# Nanobody changes against a Pelagibacterium DUF3717 protein

The nanobody covered a largely hydrophobic helical surface of the DUF3717 domain-containing protein from Pelagibacterium, bordered by acidic side chains, the N-terminal segment and a later loop. All structures and outcomes here came from computation, and none was measured. Numbering runs sequentially along each chain rather than following an antibody scheme.

Target: MKTLTRNELALMLVWTFRDQRVESAAKPHGDALALYCNVMALPVAEAATIVHHARSGDVPPSDPVALARWTRGMILLCDMLAQPMCSLSIAEADGKPAGLAA

Starting nanobody: EVQLVESGGRLVRTGGSLRLSCAASGLDSLVYEISWFRQAPGKEREVVADITLIDGSTWHADFVKGRFTISRDNAKNTVYLQMNSLKPEDTAVYYCARRRLLVRDSKPHWGQGTQVTVSS

Backbone model:
Amino acid sequence: MKTLTRNELALMLVWTFRDQRVESAAKPHGDALALYCNVMALPVAEAATIVHHARSGDVPPSDPVALARWTRGMILLCDMLAQPMCSLSIAEADGKPAGLAA
Amino acid sequence: EVQLVESGGRLVRTGGSLRLSCAASGLDSLVYEISWFRQAPGKEREVVADITLIDGSTWHADFVKGRFTISRDNAKNTVYLQMNSLKPEDTAVYYCARRRLLVRDSKPHWGQGTQVTVSS
Repeated sequence: MKTLTRNELALMLVWTFRDQRVESAAKPHGDALALYCNVMALPVAEAATIVHHARSGDVPPSDPVALARWTRGMILLCDMLAQPMCSLSIAEADGKPAGLAA
Repeated sequence: EVQLVESGGRLVRTGGSLRLSCAASGLDSLVYEISWFRQAPGKEREVVADITLIDGSTWHADFVKGRFTISRDNAKNTVYLQMNSLKPEDTAVYYCARRRLLVRDSKPHWGQGTQVTVSS
């Protein structure tokens, strides 16, 4: 059985916020609404970062501060979805880059 | 409403080939996992292959690896199982199933199944 990857979840966030326009749609897709509700349950900084980048499709963010918030939000979303996704990828993206700038 | 319709199951000889189809309704299929399962008489259902619709990534069980290929046609909203080098032990009812990836602990929605029989 295949596990859901971080990249797949990122694409589903873009589908939810950009393509389904869950924030403004009169009758949003039920699965988009479900993911939206999970995102809105995150801490404010992580939720804001996820929504901002999912709207534009800039996923994952290139900015290191945004990337750290994105990554924490993705870890929390994986847990909410009860998916055994990307535990190794989560560790790789946990904000410990080799050439850490400022 | 979810609707999964399998087709293509029939009698084939050992070594033959067969393509199964699963027509999935709705434009919202991108956040689904579509799977083929099979169930031989007196056995539990077992997963054969999966496809994640958002990016087209696939998985195949070891017992069919190299012989069966799951794929999809985005234009027709249809998922296929190409079955090559068929063996008598592949005889089973094959089911298409959909799982909602964004719903915690989602239970699969099952099609009605299609019978595949592989003769010696």

In the starting design, the first incumbent, CDR1 lay over target M12, W15 and D31. CDR2 faced the target's N-terminus and E8, while CDR3 spanned target M12, D31, L35 and A82. All changes were to the binder.

## I54K/S57Q

I54K/S57Q, in CDR2, scored far below the incumbent. Binder I54 had rested against target E8, L11 and M12, and binder S57 had hydrogen-bonded to target K2 and E8. The variant could not be placed reliably, perhaps because lysine brought charge onto a partly hydrophobic patch.

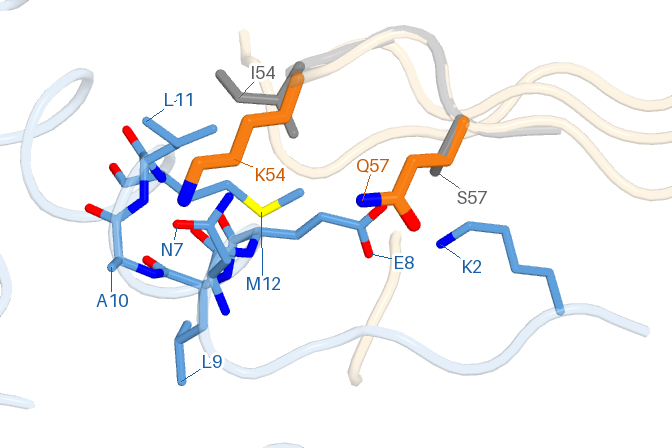
I54K/S57Q on the earlier pose, with old side chains gray, new ones orange and target residues, including K2, E8, L11 and M12, blue. Throughout, dashed lines are the polar contacts of just the one model drawn; the text counts only contacts that most of the models share.

## D55R/R100K/L102F

The modelled interaction became much weaker with D55R/R100K/L102F. In the incumbent, CDR2's D55 sat near the like-charged target E8, while in CDR3 R100 formed a salt bridge with target D31 and L102 touched target M12, D31 and L35. The new charges looked compatible, so shape may have mattered, but no dependable pose emerged.

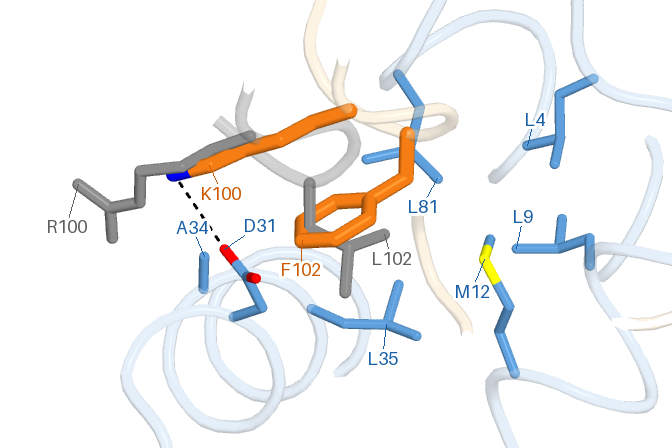
L102F and R100K near target M12, D31, L35 and L81.

## T58Q/V103R

T58Q/V103R came out far behind in the prediction. T58 in CDR2 had only grazed target K2, as V103 in CDR3 had target D31. Such marginal contacts did not explain why the variant's placement became uncertain.

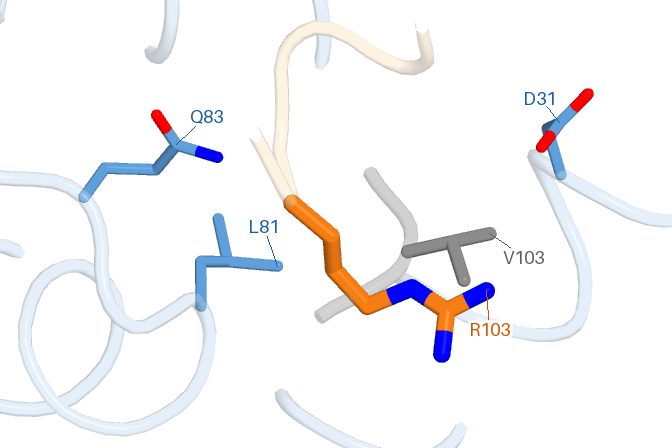
V103R on the earlier pose, beside target D31, L81 and Q83.

## Y32N/D105Y

Y32N/D105Y was expected to be a much weaker binder. Y32 in CDR1 had brushed target H29 and D31, and D105 in CDR3 had brushed target A82. No trustworthy arrangement was found, and the old contacts offered little explanation.

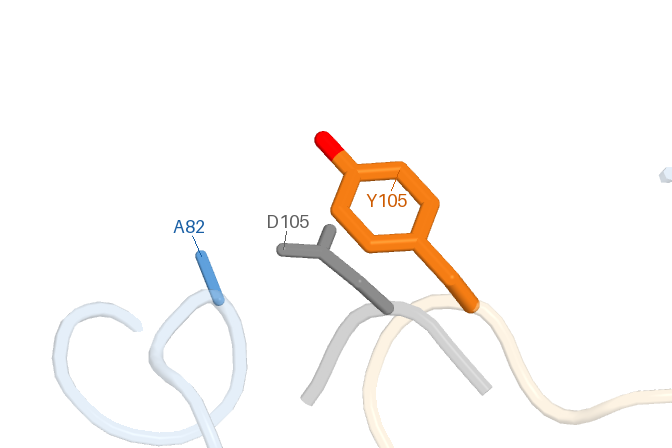
D105Y beside target A82.

## I54L/S57I

With I54L/S57I, the design fell far below the incumbent and had no well-defined pose. Isoleucine lacked the hydroxyl that binder S57 had offered target K2 and E8, while leucine altered the branching against target L11 and M12. Either could have been costly.

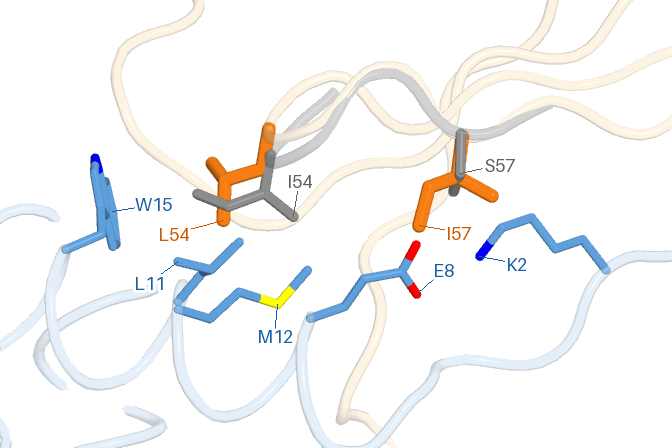
I54L/S57I on the earlier pose, with target K2, E8, L11 and M12.

## I54F/L101G

The prediction put I54F/L101G far behind. Both original side chains had touched target M12, one from CDR2 and one from CDR3. Enlarging one while removing the other may have spoiled that fit, though the variant gave no reliable geometry to inspect.

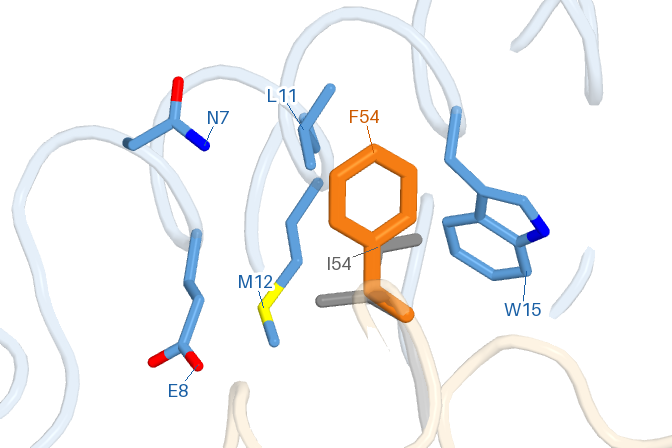
I54F on the earlier pose, near target E8, L11, M12 and W15.

## V31L/I54L

V31L/I54L greatly weakened the modelled interaction, leaving the pose unresolved. V31 in CDR1 had nestled among target M12, W15 and D31, sharing the methionine with binder I54. Both changes preserved hydrophobicity, which suggested that size or branching mattered here.

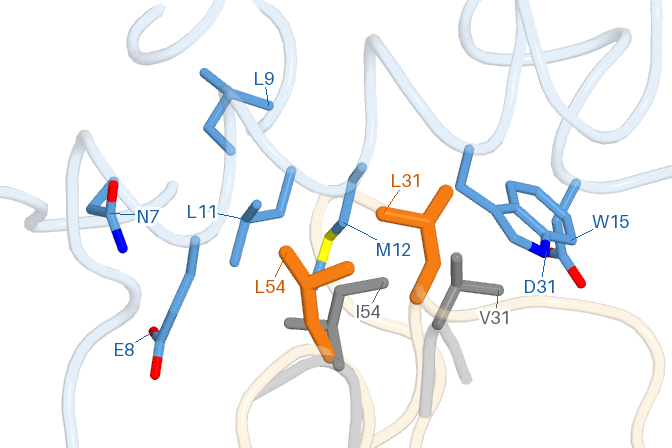
V31L/I54L on the earlier pose, around target L11, M12, W15 and D31.

## S106G/K107P

S106G/K107P scored below the incumbent. Neither CDR3 position held a consistent target contact before or after, yet the binder shifted. Its D55 and S57 lost their contacts with target E8, and its W59 left target M1. Glycine and proline both alter backbone preferences, so the effect probably travelled through loop shape.

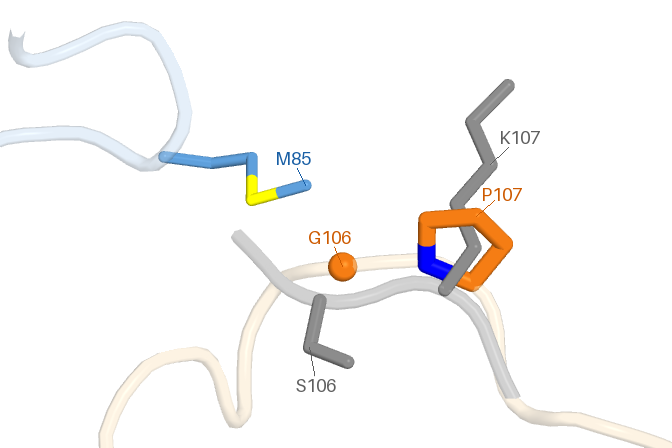
S106G/K107P and target M85, with the old binder overlaid on the new pose.

## T52Y/D55S/R100H

T52Y/D55S/R100H came out ahead in the prediction and became the incumbent. In CDR2, T52 had hydrogen-bonded to target K2 and touched E8. The larger tyrosine lay along target K2, T3, L4 and E8, hydrogen-bonding to the backbone of K2 and L4. Binder S55 replaced a likely repulsion from target E8 with a hydrogen bond.

In CDR3, histidine gave up the salt bridge to target D31. As the pose shifted, binder S29 and Y32 engaged that aspartate while binder L102 left it, and binder S57 lost its bond to target E8. The CDR2 gains plausibly outweighed the losses, but no change was tested alone.

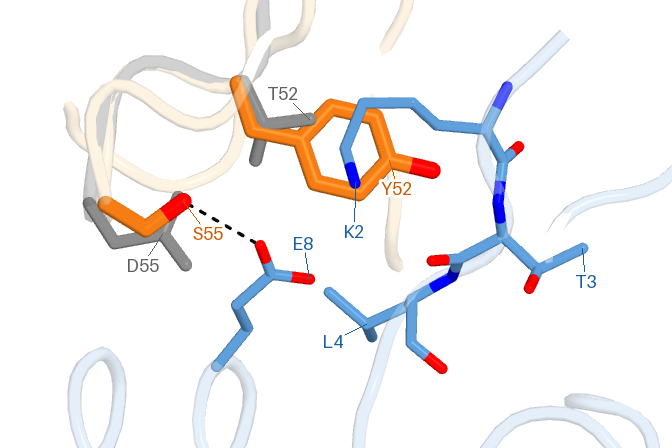
T52Y and D55S against target K2, T3, L4 and E8, with the old binder overlaid on the new pose.

## D50F/S55N/W59R

Against the new incumbent, the CDR2 variant D50F/S55N/W59R scored far lower and lacked a credible pose. Binder W59 had leaned on target M1 and K2, which binder D50 skimmed, and binder S55 had bonded to target E8. Putting arginine beside the target's lysine was one possible liability, and the added bulk at the other positions another.

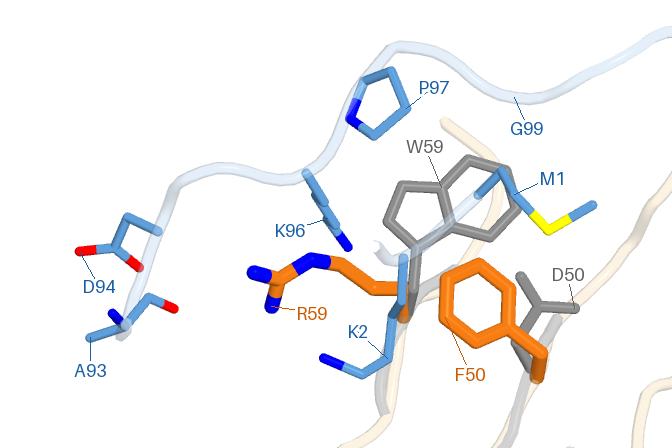
W59R and D50F on the earlier pose, near target M1 and K2.

## L30I/S57D

A weaker binder was predicted for L30I/S57D. In CDR1, isoleucine kept the contact with target W15 and added M12. Binder D57 exchanged serine's hydrogen bond to target K2 for a salt bridge, but sat close to target E8. That repulsion may have contributed, along with the lost packing of binder S29 and Y32 against target D31.

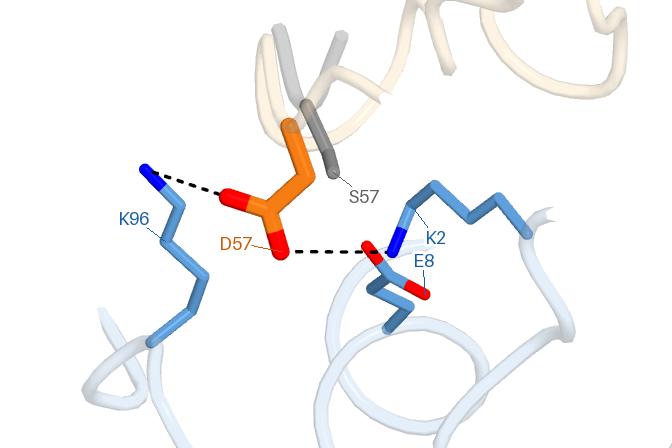
S57D with target K2, E8 and K96.

## S57R/L101G/V103Y

S57R/L101G/V103Y finished behind the incumbent in the prediction. Binder R57 mirrored the aspartate's predicament, pairing with target E8 and bonding to the T3 backbone while approaching the like-charged K2. In CDR3, Y103 gained contact with target L81, but G101 lost leucine's contact with target M12 and its backbone bond to Q83. Packing on target D31 and T3 also diminished, leaving several possible causes.

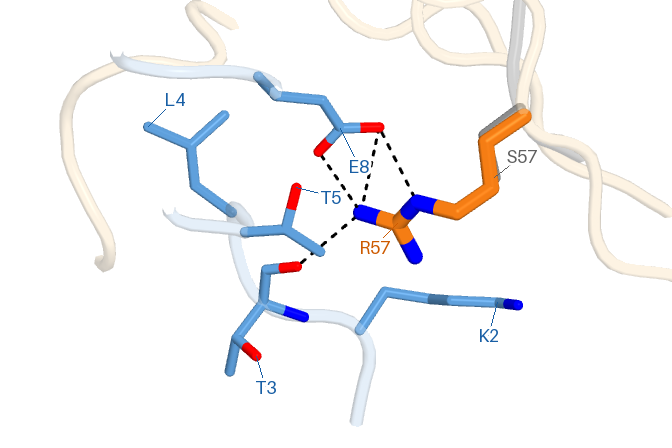
S57R near target K2, T3 and E8.

## Y52W/T58S/R104L

The modelled interaction weakened sharply with Y52W/T58S/R104L. Binder W52 covered the same residues as tyrosine but lost the backbone hydrogen bonds to target K2 and L4. Target K2 also lost its bond to binder S57, though it gained a salt bridge with binder D50. Binder position 58 remained peripheral, and L104 touched target A82 as arginine had. The missing tyrosine hydroxyl seemed the likeliest cause, although it was not isolated.

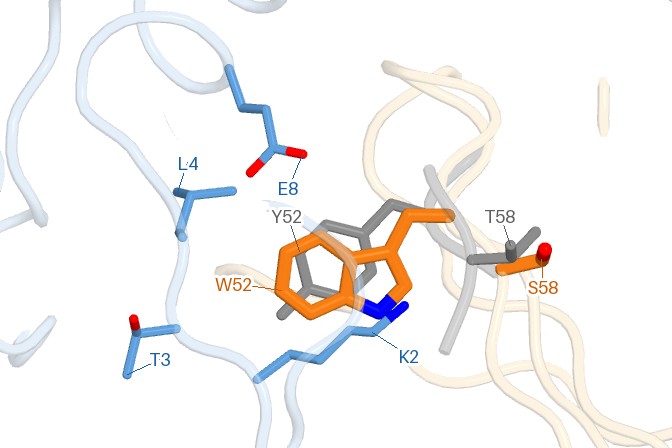
Y52W and T58S with target K2, T3, L4 and E8.

## E33D/I54Y/L102V

E33D/I54Y/L102V landed far below the incumbent, with no reliable placement. E33 in CDR1 had scarcely reached target M1. Tyrosine may have crowded the site at target E8, L11 and M12, or valine may have been too short to span target M12, L35 and L81 as leucine had.

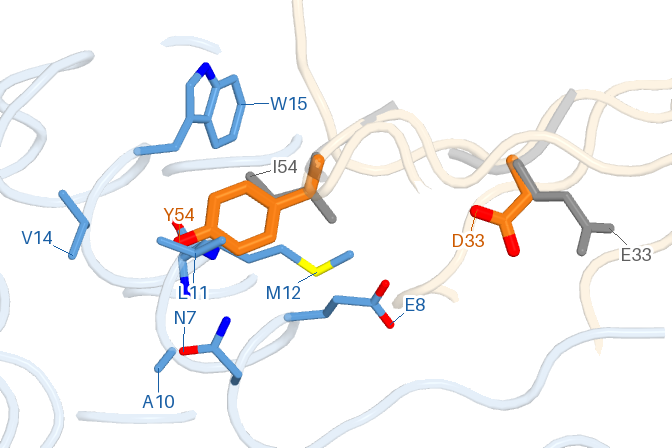
I54Y and E33D on the earlier pose, with target E8, L11, M12 and W15.

## L30D/V31A

Much weaker binding was expected from L30D/V31A, whose pose was uncertain. In CDR1, L30 had covered target W15, and V31 had met target M12 and D31. A carboxylate and a lone methyl group presumably offered too little hydrophobic surface.

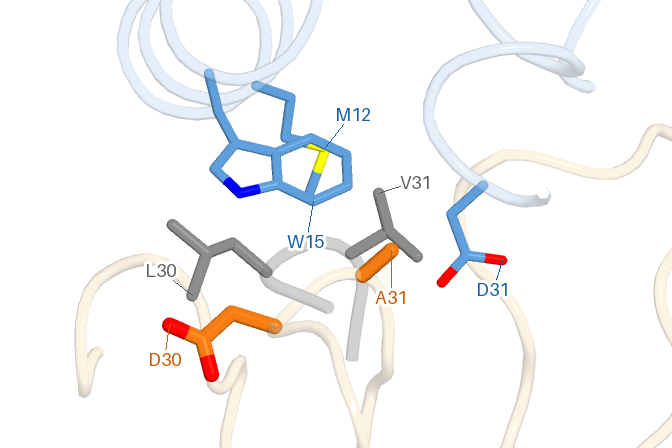
L30D/V31A beside target M12, W15 and D31.

## L30P/E33D

L30P/E33D scored far above the incumbent and replaced it. In CDR1, proline retained leucine's contact with target W15, and D33 stayed at the fringe of target M1. Binder S29 newly touched target H29, hardly enough to explain so large a gain. Proline may have steadied the loop in a favorable shape, but its effect could not be separated from that of E33D.

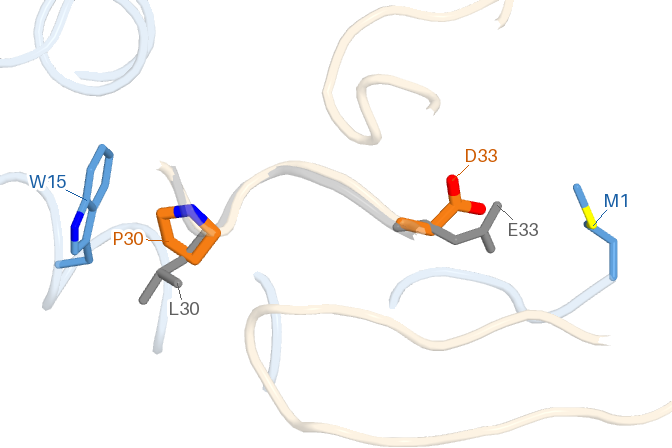
L30P/E33D with target M1 and W15.

## V31Y/W59Q

V31Y/W59Q trailed the new incumbent by a wide margin in the prediction. Binder Y31 kept valine's partners, reached target W15 and L35, and hydrogen-bonded to target T16. Binder Q59 bonded to the backbone of target K2 but lost tryptophan's contact with M1. Elsewhere, binder S29 left target H29, binder Y32 lost its bond to target D31, and binder L102 left target L35. The tyrosine may have won its contacts at its neighbors' expense.

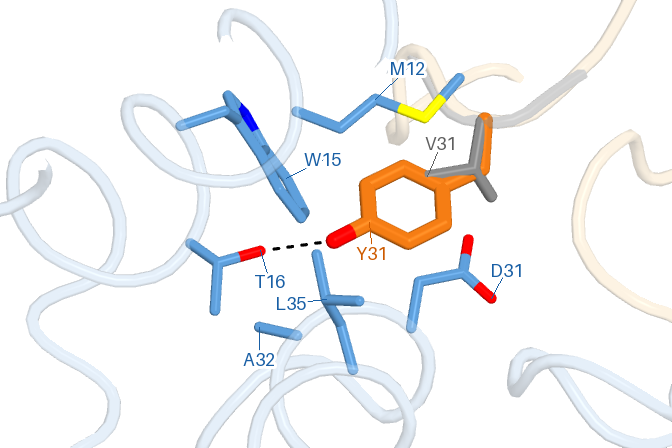
V31Y among target M12, W15, T16, D31 and L35, with the old binder overlaid on the new pose.

## The final design and the target's preferences

The best design carried L30P/E33D/T52Y/D55S/R100H and scored far above the start, with a confidently predicted interface.

Final nanobody: EVQLVESGGRLVRTGGSLRLSCAASGLDSPVYDISWFRQAPGKEREVVADIYLISGSTWHADFVKGRFTISRDNAKNTVYLQMNSLKPEDTAVYYCARRHLLVRDSKPHWGQGTQVTVSS

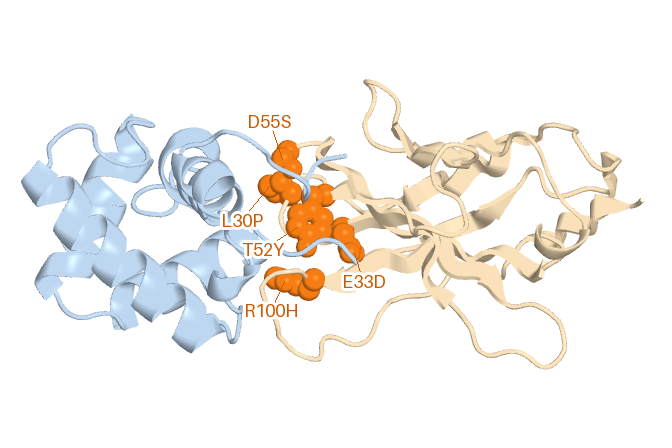
The final complex, with the target pale blue, the binder pale orange and side chains that differ from the start as orange spheres.

Along the target's N-terminus, the predictions favored aromatic cover with backbone hydrogen bonding: binder Y52 supplied both, supported by binder D50 and W59. Near target K2 and E8, they favored small, neutral hydroxyl side chains at binder positions 55 and 57. Either charge at 57 met a like-charged neighbor.

Around target M12 and W15, they favored compact hydrophobic residues, namely binder P30, V31, I54, L101 and L102. Target D31 was served by hydrogen bonds from binder S29, Y32 and H100, without a salt bridge.

The predictions argued against replacing binder I54, resizing V31, stripping hydrophobic side chains from this patch, giving up Y52's hydroxyl or altering the backbone preferences of binder positions 106 and 107. Because every variant combined changes, these preferences at single positions remain inferences.